The starting design was an antibody Fv directed at a peptidase A2 domain-containing protein from the Terrabacteria group. All structures and outcomes here were computed, and none was confirmed by experiment.

Target: MNTVIHLSNSDLPFIEIIVYYNNKSIRLPRVLIDTGSSSTILKLDLVEEIGLTVELDDVLGTISGVGGSEFVFFKTVDAIEINDFRIENFQVDIGTMNYGINIDGIIGMDFLLRARGIIDLNELILICK

Starting design: VH: QITLKESGPTLVKPTQTLTLTCTFSGFSLADGSSINSWIRQPPGKALEWLASILGDDRKLYNPSLKSRLTVTKDTSKNQVVLTMTNMDPVDTATYYCARRVGLLLAYWGQGTLVTVSS VL: DIQMTQSPSSLSTSVGDRVTITCRASQDIRKSLAWYQQKPGKAPKLLIYDASSLQSGVASRFSGSGSGTDFTFTISSLQPEDVATYFCQQYLTALLTFGQGTKLEIK

H: and L: mark the binder's heavy and light chains, and unprefixed residues belong to the target. Numbering is sequential along each chain.

The binder's CDR-L3 lay along the target from Leu56 to Leu60, held by backbone hydrogen bonds. H:Trp49, H:Leu60 and H:Pro63 gathered around Leu56, while H:Ile35 and H:Leu54 leaned on Phe71. CDR-H2 also faced a helix carrying the acidic Asp45 and Glu48.

## Step 1: H:Asp56Asn

H:Asp56, in CDR-H2, rested against Thr96. Computationally, the binder carrying H:Asp56Asn bound more favorably than the start, and it became the current lead. The asparagine hydrogen-bonded to Asp45, while H:Arg58 left Leu44. A neutral amide probably suited the acidic helix better than another negative charge.

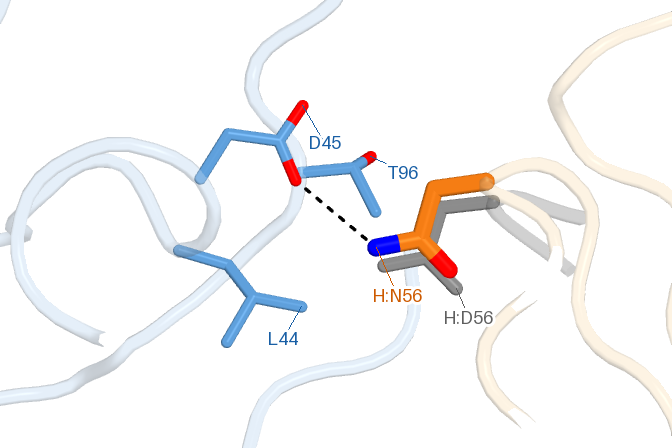
H:Asp56Asn, with the old side chain gray, the new one orange, and target residues Leu44, Asp45 and Thr96 blue. The close-ups each come from a single predicted structure, whose polar contacts are dashed; the discussion ignores those that don't recur across predictions.

## Step 2: H:Arg58Ser and L:Ala94Ile

H:Arg58 in CDR-H2 hydrogen-bonded to Thr53 and the Val54 backbone. L:Ala94 in CDR-L3 touched Leu56 and Leu60 and bonded to the Leu56 backbone. The variant was predicted to bind about the same as the current lead, and was set aside. Serine and H:Asn56 bonded to Glu48, while isoleucine reached Val54 but lost the backbone bond. Gains and losses may have cancelled.

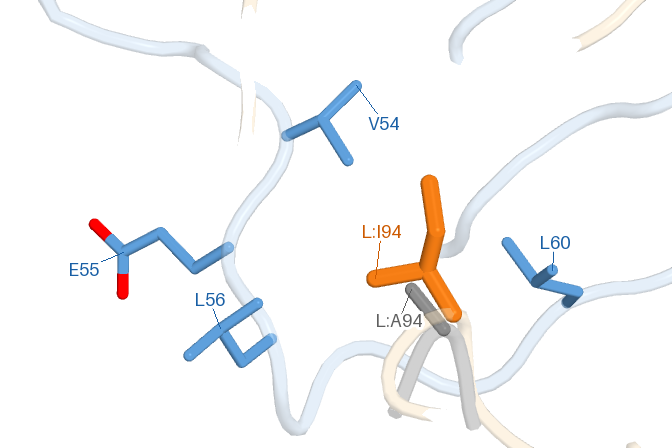
L:Ala94Ile beside Val54, Glu55, Leu56 and Leu60.

## Step 3: H:Leu103Glu and L:Ala94Val

H:Leu103 in CDR-H3 lay across Leu60, Gly61 and Thr62, sharing Leu60 with L:Ala94. These changes made the modelled interaction neither stronger nor weaker, so the lead stayed. Glutamate only grazed the strand, whereas valine added contact with Val54 and a backbone bond to Asp58, possibly compensating.

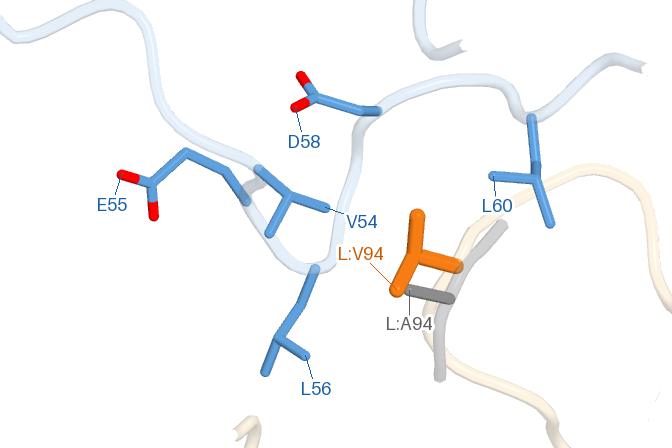
L:Ala94Val with Val54, Leu56, Asp58 and Leu60.

## Step 4: H:Tyr61His

H:Tyr61 in CDR-H2 just brushed Leu56. Versus the current lead, the histidine variant was predicted to be about as good a binder, and was not kept. Histidine remained equally peripheral, which probably explains the indifference.

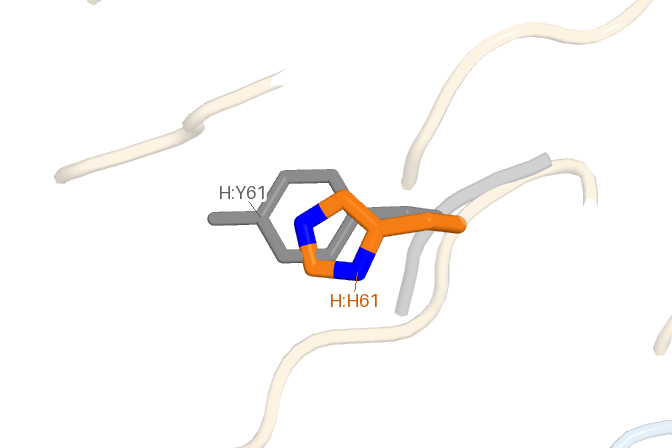
H:Tyr61His, with no target residue near enough to draw.

## Step 5: H:Leu54Lys and L:Arg30Gln

H:Leu54 in CDR-H2 pressed against Phe71, and L:Arg30 in CDR-L1 skimmed Val59. With both changes, predicted affinity fell sharply, and the lead was retained. The variant could not be placed reliably on the target. Putting a charge against a hydrophobic patch is a plausible cause, though neither change was tried alone.

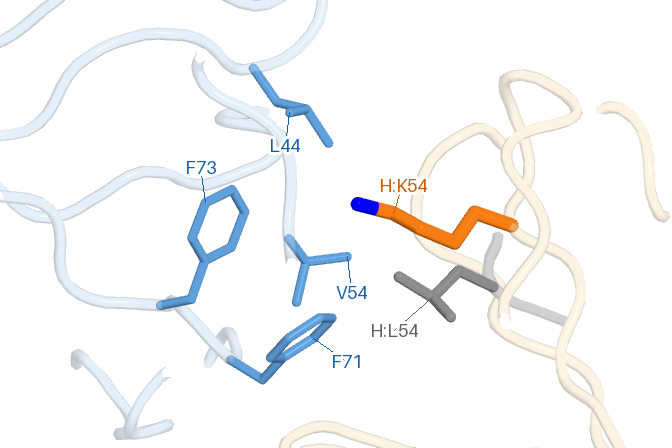
H:Leu54Lys with Leu44, Val54, Phe71 and Phe73.

## Step 6: H:Ser33Asn and L:Ala94Met

H:Ser33 in CDR-H1 had no consistent target contact, while L:Ala94 sat against Leu56 and Leu60. Computationally, the double variant bound far more favorably and became the current lead. Asparagine reached Thr96, and H:Arg58 gained a salt bridge to Glu55. Methionine kept both leucine contacts without alanine's backbone bond. Its long, flexible side chain may have filled the space better, but the credit belongs to the pair.

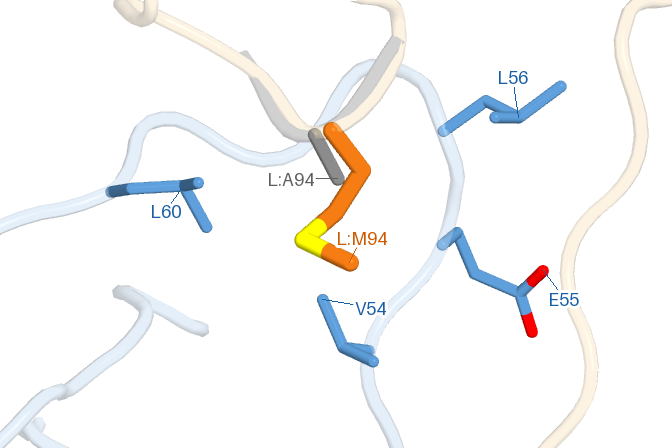
L:Ala94Met among Val54, Glu55, Leu56 and Leu60.

## Step 7: L:Thr93Val

L:Thr93 in CDR-L3 touched Asp57 and hydrogen-bonded to the Leu56 backbone. The valine variant bound more weakly than the current lead in the prediction, and was dropped. Valine contacted Asp57, Asp58 and Val59, and L:Met94 and L:Leu95 gained backbone bonds to Leu56. Since valine resembles threonine in shape, the missing hydroxyl was the likely cost.

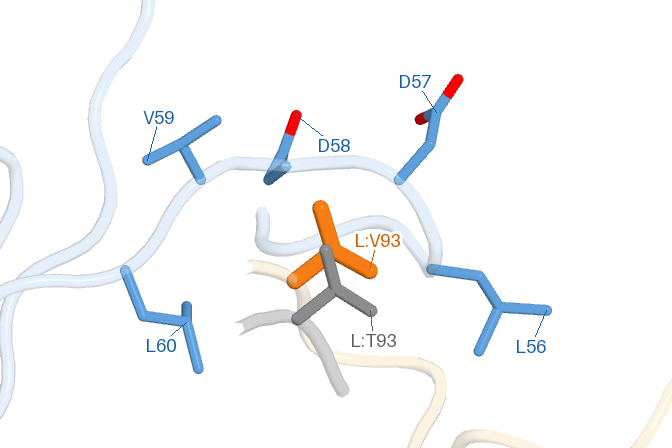
L:Thr93Val along the target from Leu56 to Leu60.

## Step 8: H:Tyr61Arg and H:Leu103Asp

H:Tyr61 hardly met Leu56, but H:Leu103 now covered Leu60, Gly61, Thr62 and Phe71. Relative to the current lead, the changes made the predicted interaction much weaker, and both were discarded. Arginine stayed peripheral, and aspartate offered only a hydrogen bond to Thr62. Lost hydrophobic contact may have mattered, although glutamate had been tolerated here alongside L:Ala94Val, and the arginine could also be responsible.

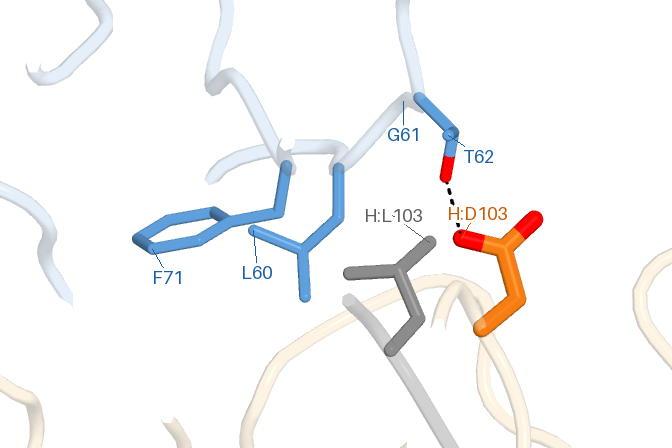
H:Leu103Asp facing Leu60, Gly61, Thr62 and Phe71.

## Step 9: H:Asn33Asp

H:Asn33 lay against Thr96. The aspartate variant was expected to bind about as well as the current lead, which stayed in place. The similarly sized aspartate kept that contact, suggesting that charge mattered little here.

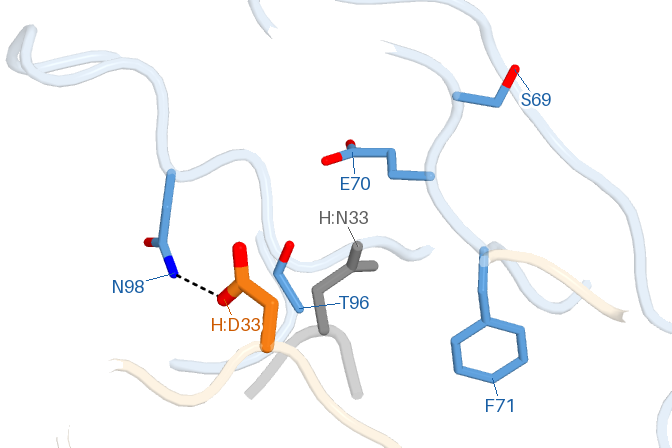
H:Asn33Asp near Ser69, Glu70, Phe71, Thr96 and Asn98.

## Step 10: H:Leu60Trp and H:Leu103Val

H:Leu60 in CDR-H2 touched Glu55 and Leu56, while H:Leu103 spanned Leu60 to Thr62 and Phe71. With both replaced, predicted affinity held steady, and so did the lead. Tryptophan met Val54 and Leu56 and bonded to the Val54 backbone, as H:Arg58 lost its bonds to Val54 and Glu55. Valine still touched Leu60 and Phe71. The interface seemed to trade one workable arrangement for another.

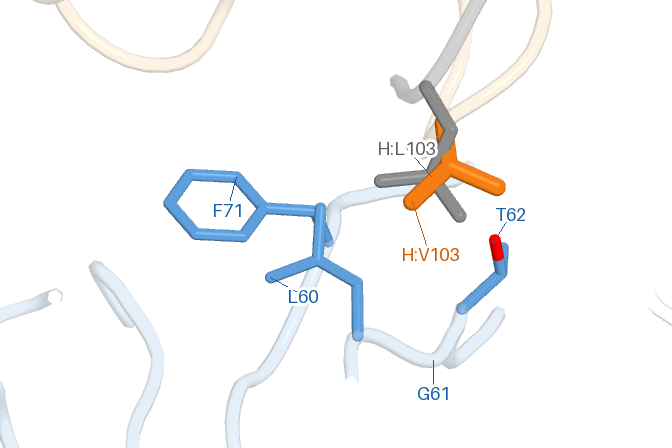
H:Leu103Val beside Leu60, Gly61, Thr62 and Phe71.

## Step 11: H:Asn56Asp and L:Thr93Arg

H:Asn56 now hydrogen-bonded to Glu48, and L:Thr93 to the Leu56 backbone. Computationally, this variant bound far less favorably than the current lead, and was dropped. Aspartate sat close to Asp45, arginine bonded to the backbone of Asp57 instead of Leu56, and H:Arg58 switched its salt bridge from Glu55 to Asp45. Charge repulsion and the lost threonine bond may both have contributed.

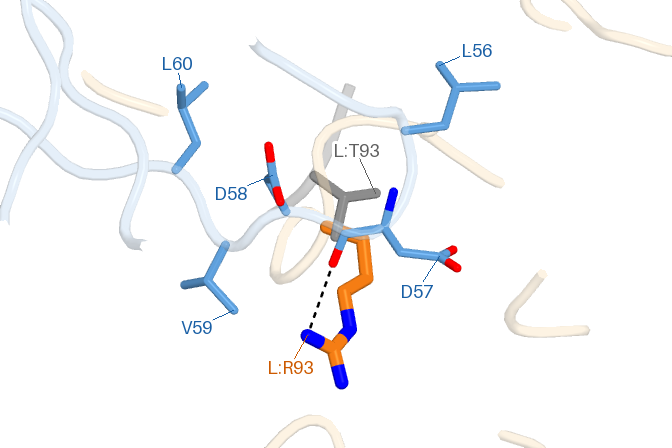
L:Thr93Arg beside the stretch from Leu56 to Leu60.

## Step 12: H:Arg58Thr and L:Thr93Leu

H:Arg58 engaged Thr53, Val54 and Glu55, while L:Thr93 held the Leu56 backbone. The variant's modelled binding was weaker than the current lead's, so neither change was kept. The new threonine scarcely reached the target, and leucine touched Asp57 and Val59 without the hydrogen bond. Either loss could have counted, though serine had been tolerated at H:58 in another pairing.

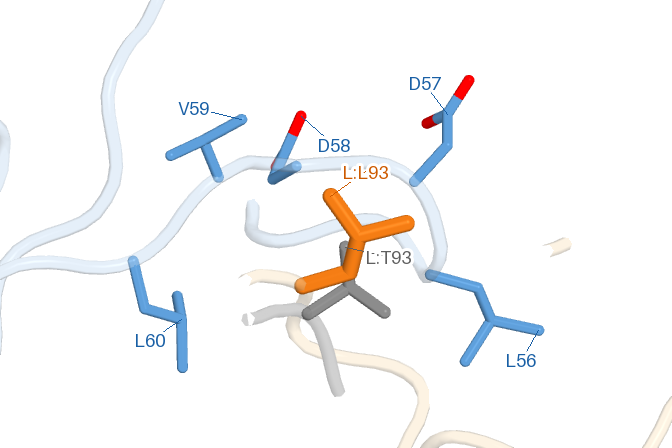
L:Thr93Leu with Leu56, Asp57, Asp58, Val59 and Leu60.

## Step 13: H:Asn56His and H:Arg100Lys

H:Asn56 bonded to Glu48, and H:Arg100 in CDR-H3 only grazed Leu60. The changes weakened the predicted interaction, leaving the lead as it was. Histidine lost the bond and merely brushed Asp45, lysine stayed marginal, and L:Met94 slipped off Leu56. Losing the amide is a plausible explanation, but the two changes were not separated.

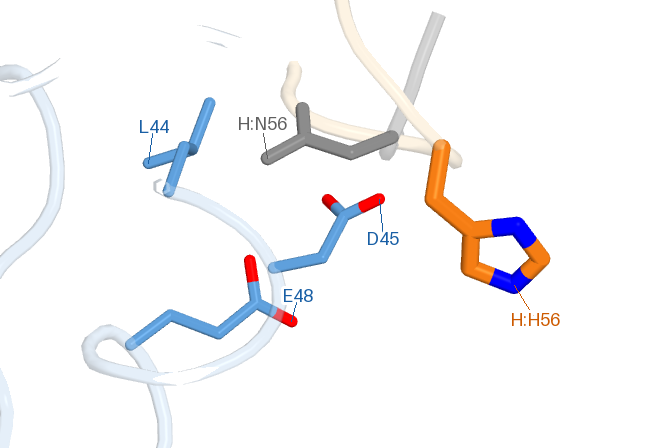
H:Asn56His near Leu44, Asp45 and Glu48.

## Step 14: H:Asn56His and H:Arg58Tyr

Between them, H:Asn56 and H:Arg58 bonded to Glu48, Glu55 and the Val54 backbone. Versus the current lead, the variant was predicted to be much the weaker binder, and was discarded. Histidine's backbone bonded to Asp45, while tyrosine kept the Val54 bond and spread across Leu44, Glu48 and Thr53. That broader contact apparently could not replace the bonds to the two glutamates.

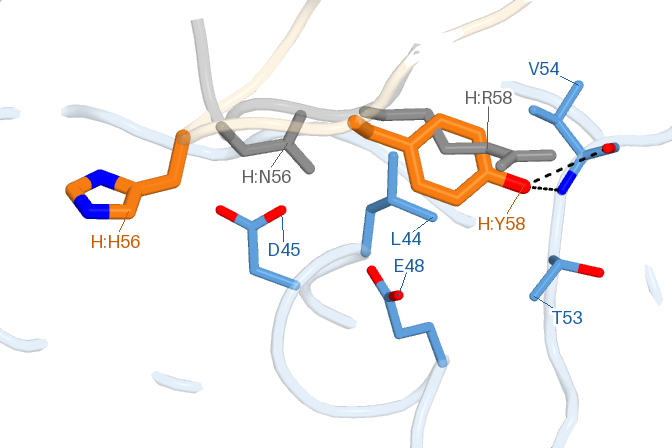
H:Arg58Tyr and H:Asn56His near Leu44, Asp45, Glu48, Thr53 and Val54, with the old binder overlaid on the new pose.

## Step 15: H:Asn33Asp and H:Gly102Asn

H:Asn33 touched Thr96, and H:Gly102 in CDR-H3 just skimmed Phe71. With both changes, computed affinity held steady, and the lead was unchanged. Aspartate stayed on Thr96 and the new asparagine reached Ser69, an added contact that brought no evident benefit.

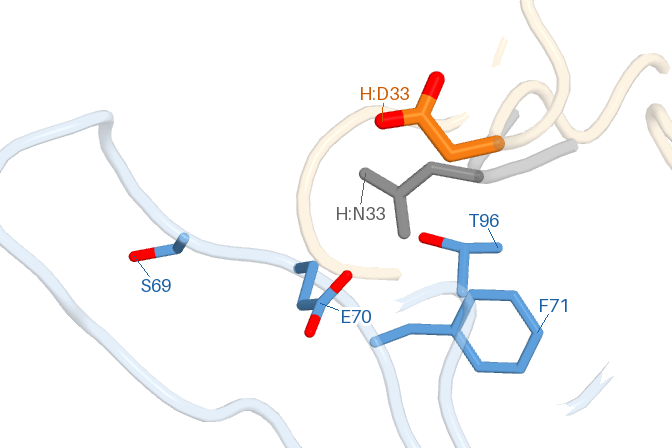
H:Asn33Asp with Ser69, Glu70, Phe71 and Thr96.

## Step 16: L:Thr93Pro

L:Thr93 rested on Asp57 and bonded to the Leu56 backbone. Computationally, the proline variant bound less favorably than the current lead, and was not kept. Proline retained the Asp57 contact, and L:Met94 and L:Leu95 gained backbone bonds. As with valine, these seemed not to make up for the hydroxyl.

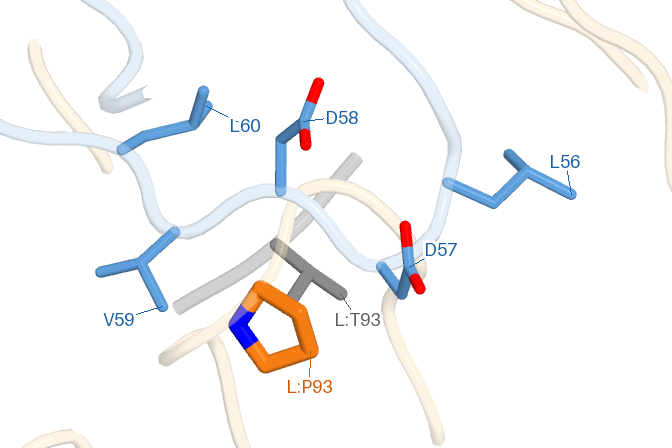
L:Thr93Pro alongside Leu56 through Leu60.

## Step 17: H:Gly32Pro and H:Gly102Asn

H:Gly32 in CDR-H1 made only faint contact with Thr96, as did H:Gly102 with Phe71. The variant was predicted to bind tighter than the current lead, and replaced it. Proline settled against Thr96, asparagine hydrogen-bonded to Ser69, and L:Met94 reached Phe71. Replacing flexible glycines may have steadied the loops. H:Gly102Asn had brought no gain alongside H:Asn33Asp, which hints at a role for proline, but proline was never tried alone.

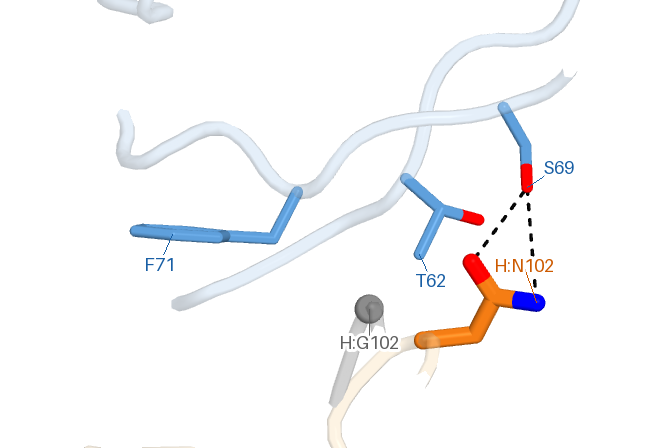
H:Gly102Asn beside Thr62, Ser69 and Phe71.

## What the predictions favor

The best design came from step 17 and carried H:Gly32Pro, H:Ser33Asn, H:Asp56Asn, H:Gly102Asn and L:Ala94Met. It was predicted to bind far better than the start, with a confidently modelled interface.

Final design: VH: QITLKESGPTLVKPTQTLTLTCTFSGFSLADPNSINSWIRQPPGKALEWLASILGNDRKLYNPSLKSRLTVTKDTSKNQVVLTMTNMDPVDTATYYCARRVNLLLAYWGQGTLVTVSS VL: DIQMTQSPSSLSTSVGDRVTITCRASQDIRKSLAWYQQKPGKAPKLLIYDASSLQSGVASRFSGSGSGTDFTFTISSLQPEDVATYFCQQYLTMLLTFGQGTKLEIK

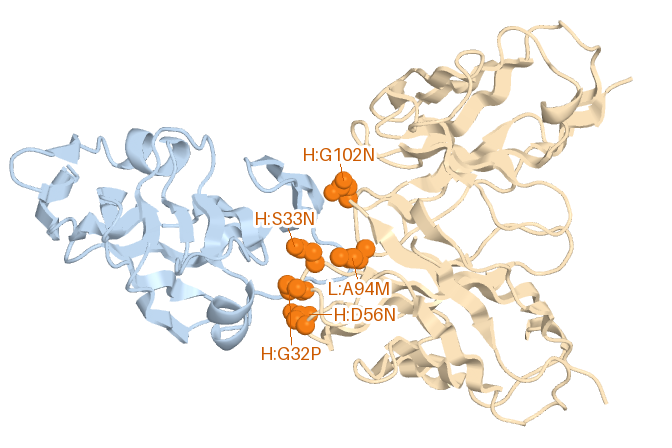
The whole final complex, with the target pale blue, the binder pale orange, and side chains that differ from the start as orange spheres.

For this target, the predictions favor hydrophobic cover over Leu56, Leu60 and Phe71. H:Trp49, H:Leu60, H:Pro63 and L:Leu95 surrounded Leu56, while H:Ile35, H:Leu54 and H:Leu103 met Phe71, and L:Met94 bridged these patches and Leu60. Size had some latitude, since tryptophan at H:60 and valine at H:103 were tolerated together.

Around that core, they favor well-placed polar groups. The clearest cases are threonine at L:93 for the Leu56 backbone and neutral asparagine at H:56 for the acidic helix. Less certain, because they were changed only in pairs, are arginine at H:58 for Val54 and Glu55, asparagine at H:102 for Ser69, and proline at H:32 against Thr96. Next to Thr96, H:33 accepted either asparagine or aspartate.

The predictions argue against removing the L:93 hydroxyl or putting aspartate at H:56. Paired changes also counsel caution with histidine at H:56, lysine at H:54, threonine or tyrosine at H:58, and aspartate at H:103 alongside arginine at H:61. Extra contacts alone were a poor guide, as several variants gained them while losing a polar bond and were predicted to bind more weakly.